# Substitutions in a nanobody designed against a FimD/PapC domain

The target is a FimD/PapC C-terminal domain-containing protein from Pseudomonas.

Target sequence: MRAEFNTRIGVRALVTLLQPDGNPVPFGSSVERADGKGGSIVGDDGQVYLAGLPPTGDLAVRWGAGTRQACRARYQLPTNSGKTVSYVNAECQ

Starting nanobody, numbered sequentially: QVKLQESGGGLVQPGGSLRLSCASSVPISIFYLVGWYRQAPGKQRELVAGISAKGTTHYADSVKGRFTISRDDAKNTVFLQMNSLTTEDTAVYYCNAWRFTEDGPNQYWGQGTQVTVSS

Predicted structure:
């Protein structure tokens, strides 16, 4: 197990997840960080709250058991001080 | 410290109605999303209905037009009105809520309430 000092305090994000067809990822979809360090749920308009994020990373997203009911998104946080919530879009394919 | 308590489950005949309540030990305004999930024997837990802090509602296709989610912030309670029940609605129903803190998104679950639809 790897400890990540200060990441859970500094970087919070609201990530908007969009499917390849341009539609938001469905409300209620589960989201897991690919690094295994946390999960969340999609709310309105494909939006998911996350914290402790590295500057780039991958998210595994699922809203059903089928392969077409899942997608993977890569996010890139904007350059900032880390004192506010970052707003970022990511395509989920 | 956050506690969610479901109530209102029980035995009902097909075509009947039940109203589930999810009482919160804290103001529900702190949650950005509250949902009802259900799990029938041998099946995966599934989202039935959700309500955001802004009051936007979402429903599973299987319950649209029959179920209504609502919130009463003064009573710290979220409701699920279930009408036109069928045997396929038989399940344990769980309240779930999400809060965003400095440590990240946190979720809370109630212990569940049984709904049985039987002729």

All structures here are modelled, and effects on binding are predicted from them rather than measured.

## Step 1

What happens on changing the nanobody's leucine 33 to tryptophan (CDR1), glycine 50 to valine (CDR2) and phenylalanine 100 to arginine (CDR3)?

Result: The calculation strongly disfavors this variant and cannot place it reliably. Originally, Leu33 rests against target Phe27, and Phe100 against target Arg12, Tyr49 and Leu50. Crowding near Phe27 or charge repulsion from Arg12 could be responsible.

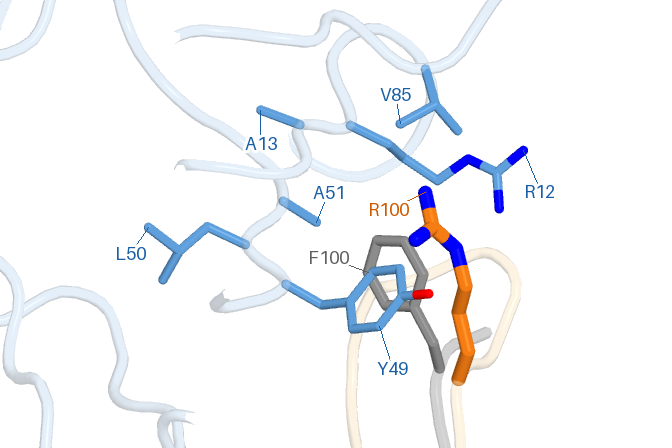
Phenylalanine 100 to arginine, overlaid on the earlier pose near target Arg12, Tyr49 and Leu50, with the old side chain gray, the new orange and the target blue. The close-ups each come from a single predicted structure, whose polar contacts are dashed; the text goes by what most predictions agree on, which may be fewer bonds.

## Step 2

How do isoleucine 51 to threonine and threonine 56 to arginine in CDR2 fare with glycine 104 to methionine and proline 105 to tyrosine in CDR3?

Result: They are heavily disfavored. Arg56 adds a salt bridge to target Asp45, and Tyr105 hydrogen-bonds to the target's Gly39 backbone, but Phe100 loses target Arg12. New polar contacts do not guarantee a better prediction.

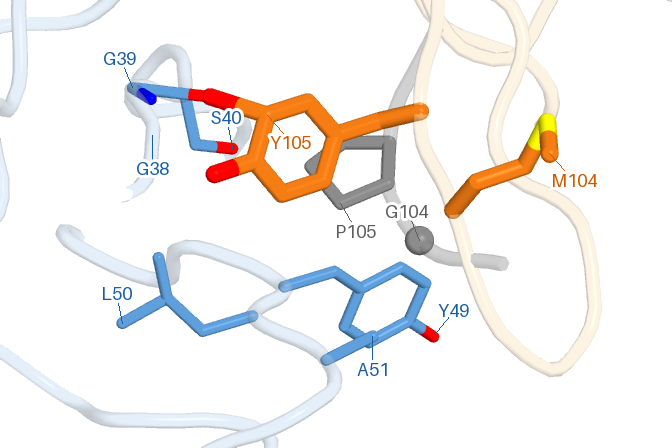
Proline 105 to tyrosine and glycine 104 to methionine, beside target Gly39, Ser40, Leu50 and Ala51.

## Step 3

What about histidine 58 to tryptophan (CDR2), with tryptophan 98 to threonine and glutamate 102 to tyrosine (CDR3)?

Result: The set is sharply disfavored, and no dependable pose emerges. In the current lead, His58 touches target Phe27 and hydrogen-bonds to Asp44, while Trp98 covers target Ser40 and Ile41. Enlarging the former or shrinking the latter may spoil the fit.

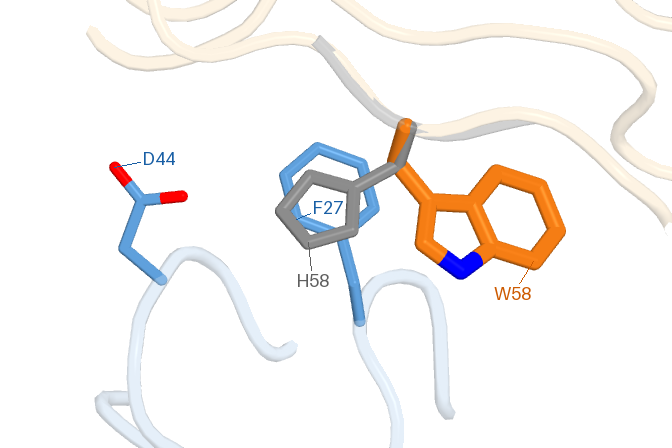
Histidine 58 to tryptophan, overlaid on the earlier pose near target Phe27 and Asp44.

## Step 4

What follows from tyrosine 32 to tryptophan in CDR1 and phenylalanine 100 to valine?

Result: The calculation disfavors the pair by a wide margin. Trp32 reaches beyond target Tyr49 to Ile41, Gly43 and Val48, but Val100 keeps only Tyr49. The pose shifts and Pro105 leaves target Ser40, so the CDR3 losses may outweigh the larger ring's gains.

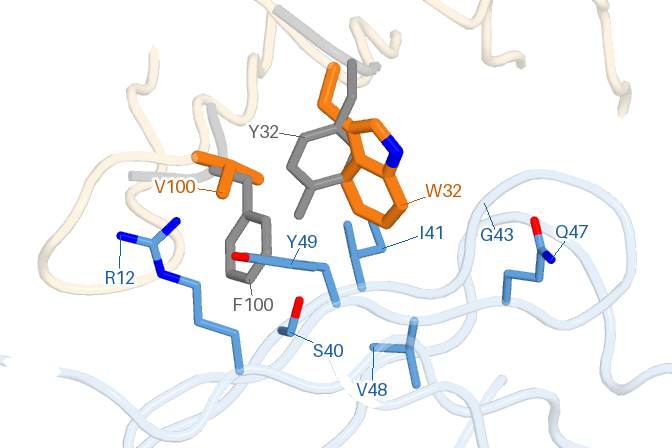
Tyrosine 32 to tryptophan and phenylalanine 100 to valine, with target Arg12, Ile41, Gly43 and Tyr49.

## Step 5

How does the design respond to leucine 33 to glutamate and, in CDR3, threonine 101 to aspartate?

Result: It is strongly disfavored, with its placement uncertain. Thr101 only grazes target Arg12, whereas Leu33 makes a hydrophobic contact with target Phe27. A carboxylate there would probably shed water without finding a compensating partner.

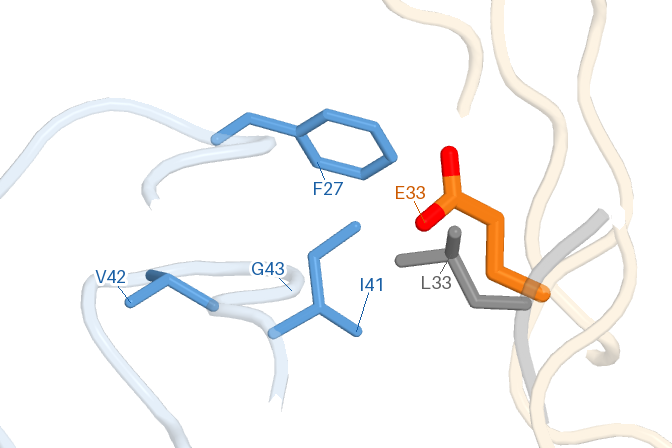
Leucine 33 to glutamate, overlaid on the earlier pose near target Phe27 and Ile41.

## Step 6

What comes of combining tyrosine 32 to tryptophan, threonine 56 to arginine, phenylalanine 100 to leucine and proline 105 to valine?

Result: The calculation favors this combination, which becomes the current lead. Trp32 spans target Ile41 and Tyr49, and Arg56 forms salt bridges with target Asp44 and Asp45. Leu100 retains target Arg12 and Tyr49, while Val105 holds Leu50. Trp32 and Arg56 each appeared in a disfavored variant, so their value seems to depend on the accompanying substitutions.

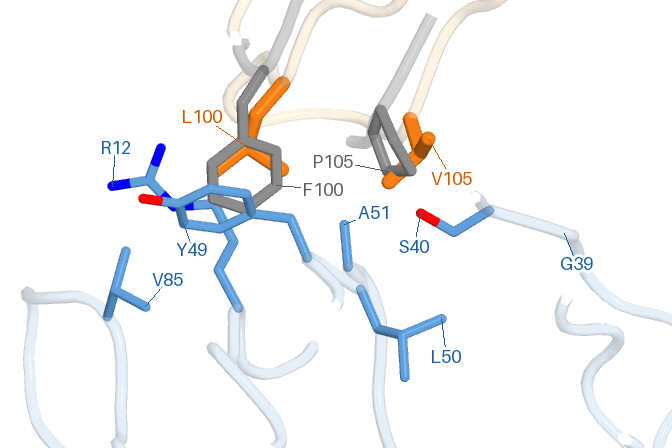
Phenylalanine 100 to leucine and proline 105 to valine, facing target Arg12, Ser40, Tyr49 and Leu50.

## Step 7

What is the effect of leucine 33 to valine and valine 34 to threonine in CDR1?

Result: The pair is favored and carried forward. Val33 keeps leucine's contacts with target Phe27 and Ile41, and position 34 still has no lasting target contact. Elsewhere, Trp32 gains a hydrogen bond to the target's Ile41 backbone and Trp98 reaches Gly39. The shorter side chain at 33 may let its neighbors settle closer.

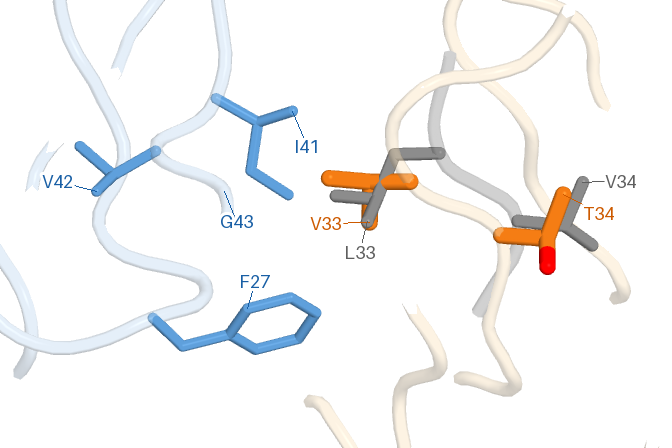
Leucine 33 to valine and valine 34 to threonine, near target Phe27 and Ile41.

## Step 8

How about isoleucine 51 to threonine, glutamate 102 to glutamine, glycine 104 to arginine and valine 105 to phenylalanine?

Result: These are heavily disfavored. Phe105 trades target Leu50 for Leu14 as the pose moves, and Trp32 no longer lies against target Ile41 or Tyr49. A new salt bridge from binder Lys54 to target Asp45 apparently cannot compensate. As in step 2, a ring at 105 may be too bulky, though both variants also carry Thr51 and a larger residue 104.

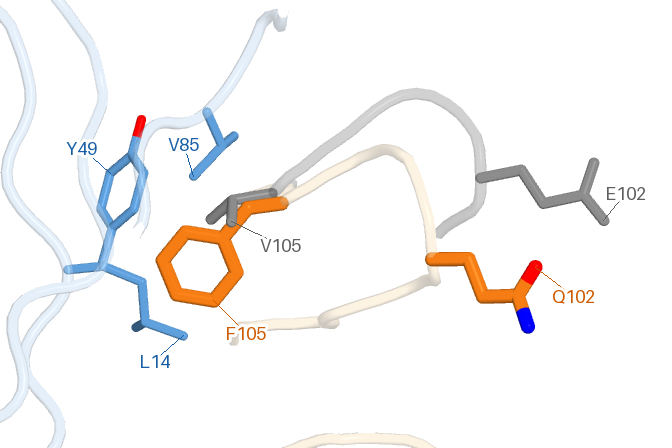
Valine 105 to phenylalanine and glutamate 102 to glutamine near target Leu14 and Tyr49, with the old binder overlaid on the new pose.

## Step 9

What happens with tryptophan 32 to phenylalanine, valine 33 to tyrosine, glycine 50 to tryptophan and valine 105 to threonine?

Result: The calculation strongly disfavors them and finds no trustworthy pose. Phenylalanine lacks tryptophan's hydrogen-bond donor, rings at 33 and 50 could crowd target Phe27, and threonine brings a hydroxyl to a hydrophobic contact with target Leu50.

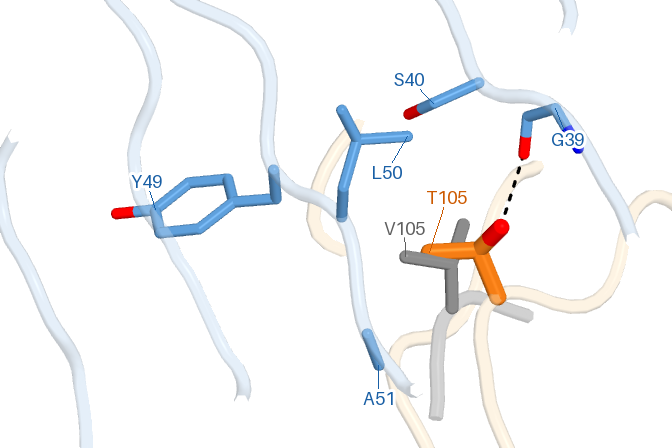
Valine 105 to threonine, near target Ser40, Tyr49 and Leu50.

## Step 10

How do arginine 56 to glycine, histidine 58 to valine and threonine 101 to histidine compare with the current lead?

Result: The calculation is roughly indifferent, so the lead stays. The salt bridge to target Asp45 disappears, as does residue 101's backbone hydrogen bond to target Arg12, while Val58 still meets target Phe27. Those polar links appear dispensable here, unless the substitutions offset one another.

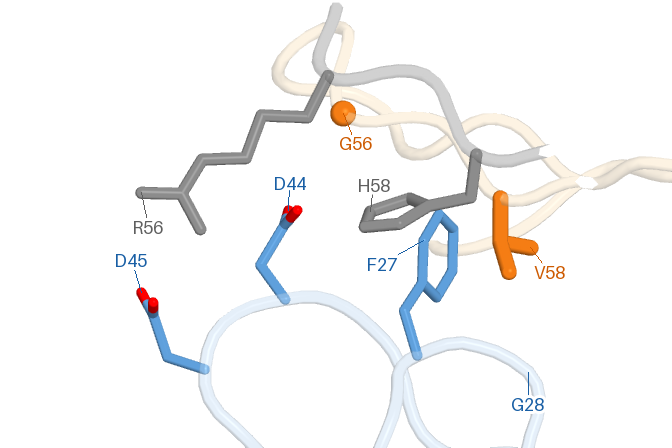
Arginine 56 to glycine and histidine 58 to valine, with target Phe27, Asp44 and Asp45.

## Step 11

What about tryptophan 32 to phenylalanine, serine 52 to lysine (CDR2), glutamate 102 to leucine and valine 105 to isoleucine?

Result: This variant is sharply disfavored, and its pose is unresolved. The lead's Trp32 and Ser52 hydrogen-bond to the target's Ile41 backbone and Asp44, respectively. Phenylalanine cannot donate such a bond, and lysine, despite complementing aspartate's charge, may be too long for serine's place.

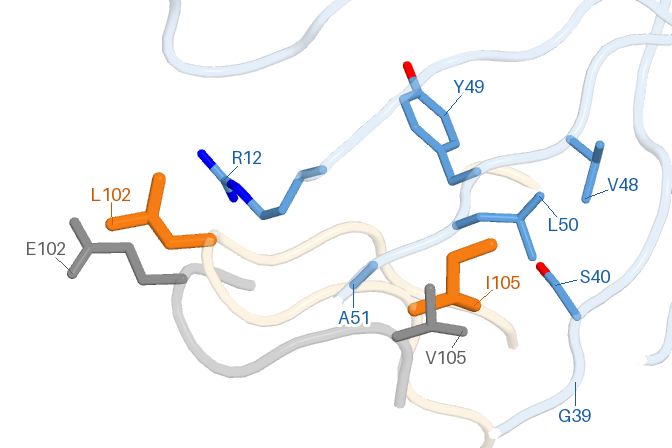
Valine 105 to isoleucine and glutamate 102 to leucine, overlaid on the earlier pose near target Arg12, Tyr49 and Leu50.

## Step 12

What results from threonine 57 to proline (CDR2), leucine 100 to valine and glycine 104 to alanine?

Result: Favored by the calculation, this becomes the current lead. Val100 keeps target Tyr49 but releases Arg12, as does Thr101. Trp32 gives up packing against target Ile41, retains its backbone hydrogen bond, and gains Leu14, Gly43 and Gln47. Pro57 and Ala104 make little or no contact but may stiffen their loops. Val100 was also in step 4's disfavored pair, so context seems to matter.

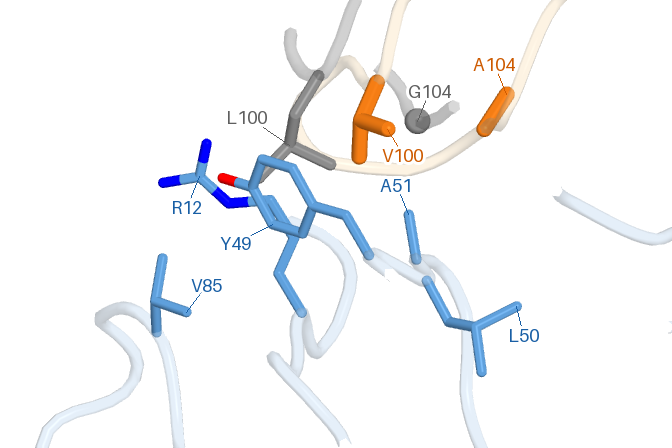
Leucine 100 to valine and glycine 104 to alanine, beside target Arg12, Tyr49 and Ala51.

## Step 13

How does CDR3 respond to tryptophan 98 to asparagine and aspartate 103 to alanine?

Result: The calculation heavily disfavors the pair. Asn98 keeps target Ile41 but loses Ser40, while position 103 remains peripheral. Together with step 3, this suggests that a small polar side chain cannot replace tryptophan's broad face against this strand.

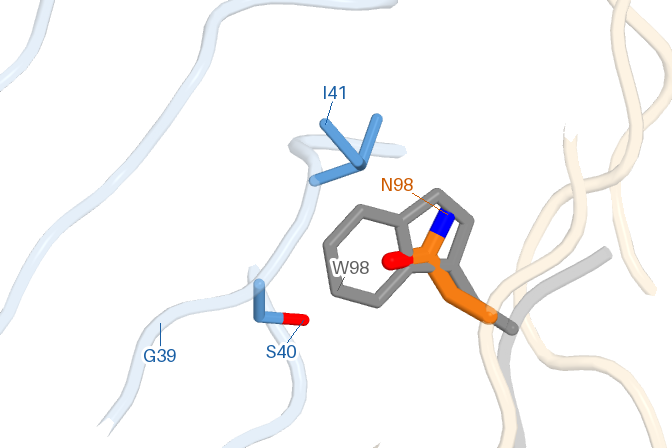
Tryptophan 98 to asparagine, with target Gly39, Ser40 and Ile41.

## Step 14

What follows from tryptophan 32 to isoleucine, valine 33 to phenylalanine and glutamate 102 to tryptophan?

Result: The set is disfavored. Phe33 preserves the contacts with target Phe27 and Ile41, and Trp102 only brushes the target. Ile32 touches just target Tyr49, so losing tryptophan's wide footprint and hydrogen bond is the likeliest cost.

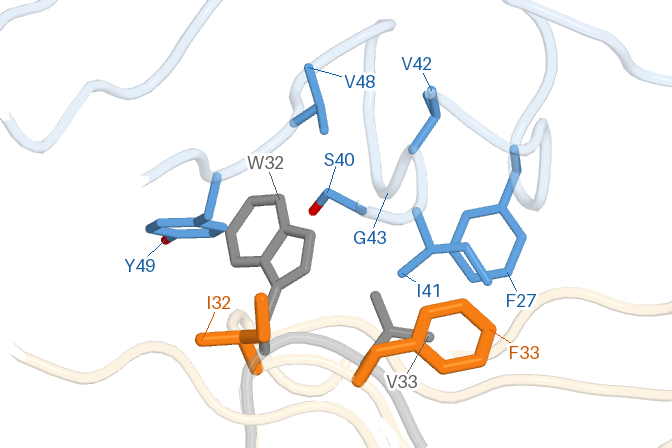
Tryptophan 32 to isoleucine and valine 33 to phenylalanine, among target Phe27, Ile41 and Tyr49.

## Step 15

How do glycine 50 to lysine, valine 100 to alanine, glutamate 102 to histidine and alanine 104 to valine fare?

Result: They are disfavored by the calculation. Lys50 lies against target Phe27 and hydrogen-bonds to the Gly28 backbone, and Ala100 still reaches target Tyr49. However, Trp32 exchanges target Leu14, Gly43 and Gln47 for Ile41, reversing its step 12 rearrangement. Added bulk at 50 may change how the nanobody sits.

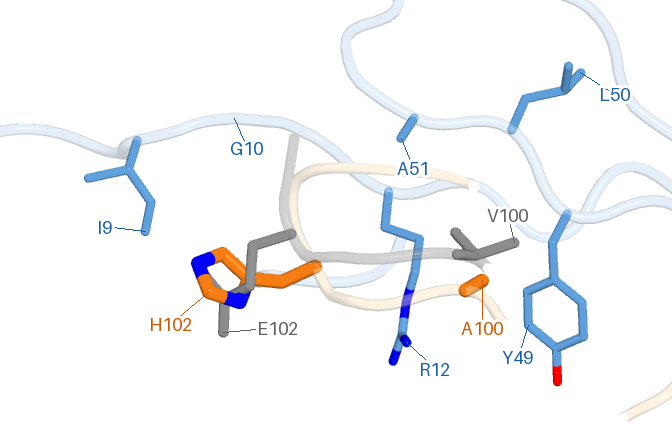
Glutamate 102 to histidine and valine 100 to alanine, near target Gly10, Arg12 and Tyr49.

## Step 16

What happens with tryptophan 32 to tyrosine, arginine 56 to lysine and valine 105 to leucine?

Result: The calculation strongly disfavors this variant. Tyr32 hydrogen-bonds to the target backbone at Gly43 and Gln47 instead of Ile41, and loses Leu14 and Val48. Lys56 lacks the salt bridge to target Asp45, and Leu105 trades target Ser40 for Tyr49 and Ala51. Since step 10 tolerated losing that bridge, positions 32 and 105 are the likelier causes.

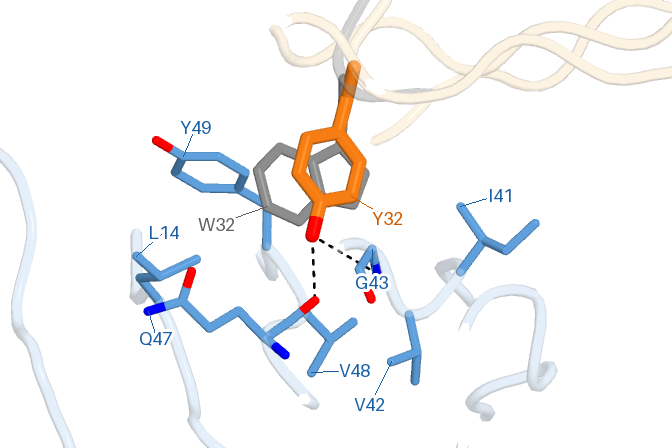
Tryptophan 32 to tyrosine, with target Leu14, Ile41, Gly43, Gln47 and Tyr49.

## What the predictions favor

The best design is the step 12 variant, which builds on steps 6 and 7. It is strongly favored over the start and has a confidently modelled interface.

Final sequence: QVKLQESGGGLVQPGGSLRLSCASSVPISIFWVTGWYRQAPGKQRELVAGISAKGRPHYADSVKGRFTISRDDAKNTVFLQMNSLTTEDTAVYYCNAWRVTEDAVNQYWGQGTQVTVSS

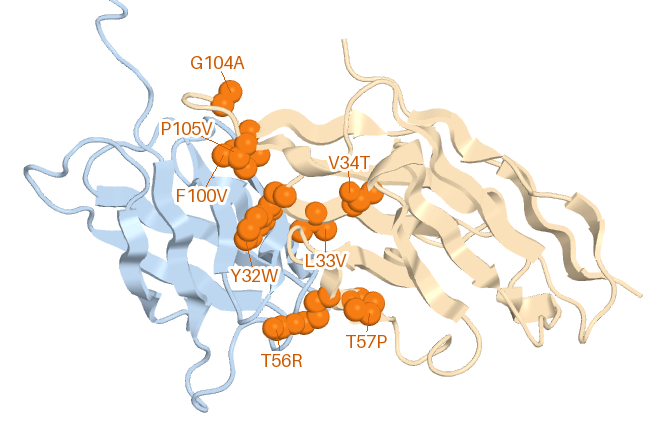
The final complex, with the target pale blue, the binder pale orange and side chains that differ from the start as orange spheres.

Because substitutions came in groups, preferences at individual positions are inferences. The predictions favor tryptophan at binder position 32, covering the target strands around Val48 and Tyr49 while bonding to the Ile41 backbone, and at 98, against target Ser40 and Ile41. Compact hydrophobic residues suit the positions around them: Val33 on target Phe27 and Ile41, Val100 on Tyr49, and Val105 on Ser40 and Leu50.

The target's acidic Asp44 and Asp45 pair with binder Ser52, Arg56 and His58, though the last two seem replaceable. The predictions argue against smaller residues at 32 or 98, charge or rings at 33, added bulk at 50 or 105, and new polar contacts that come at the expense of the tryptophans' packing.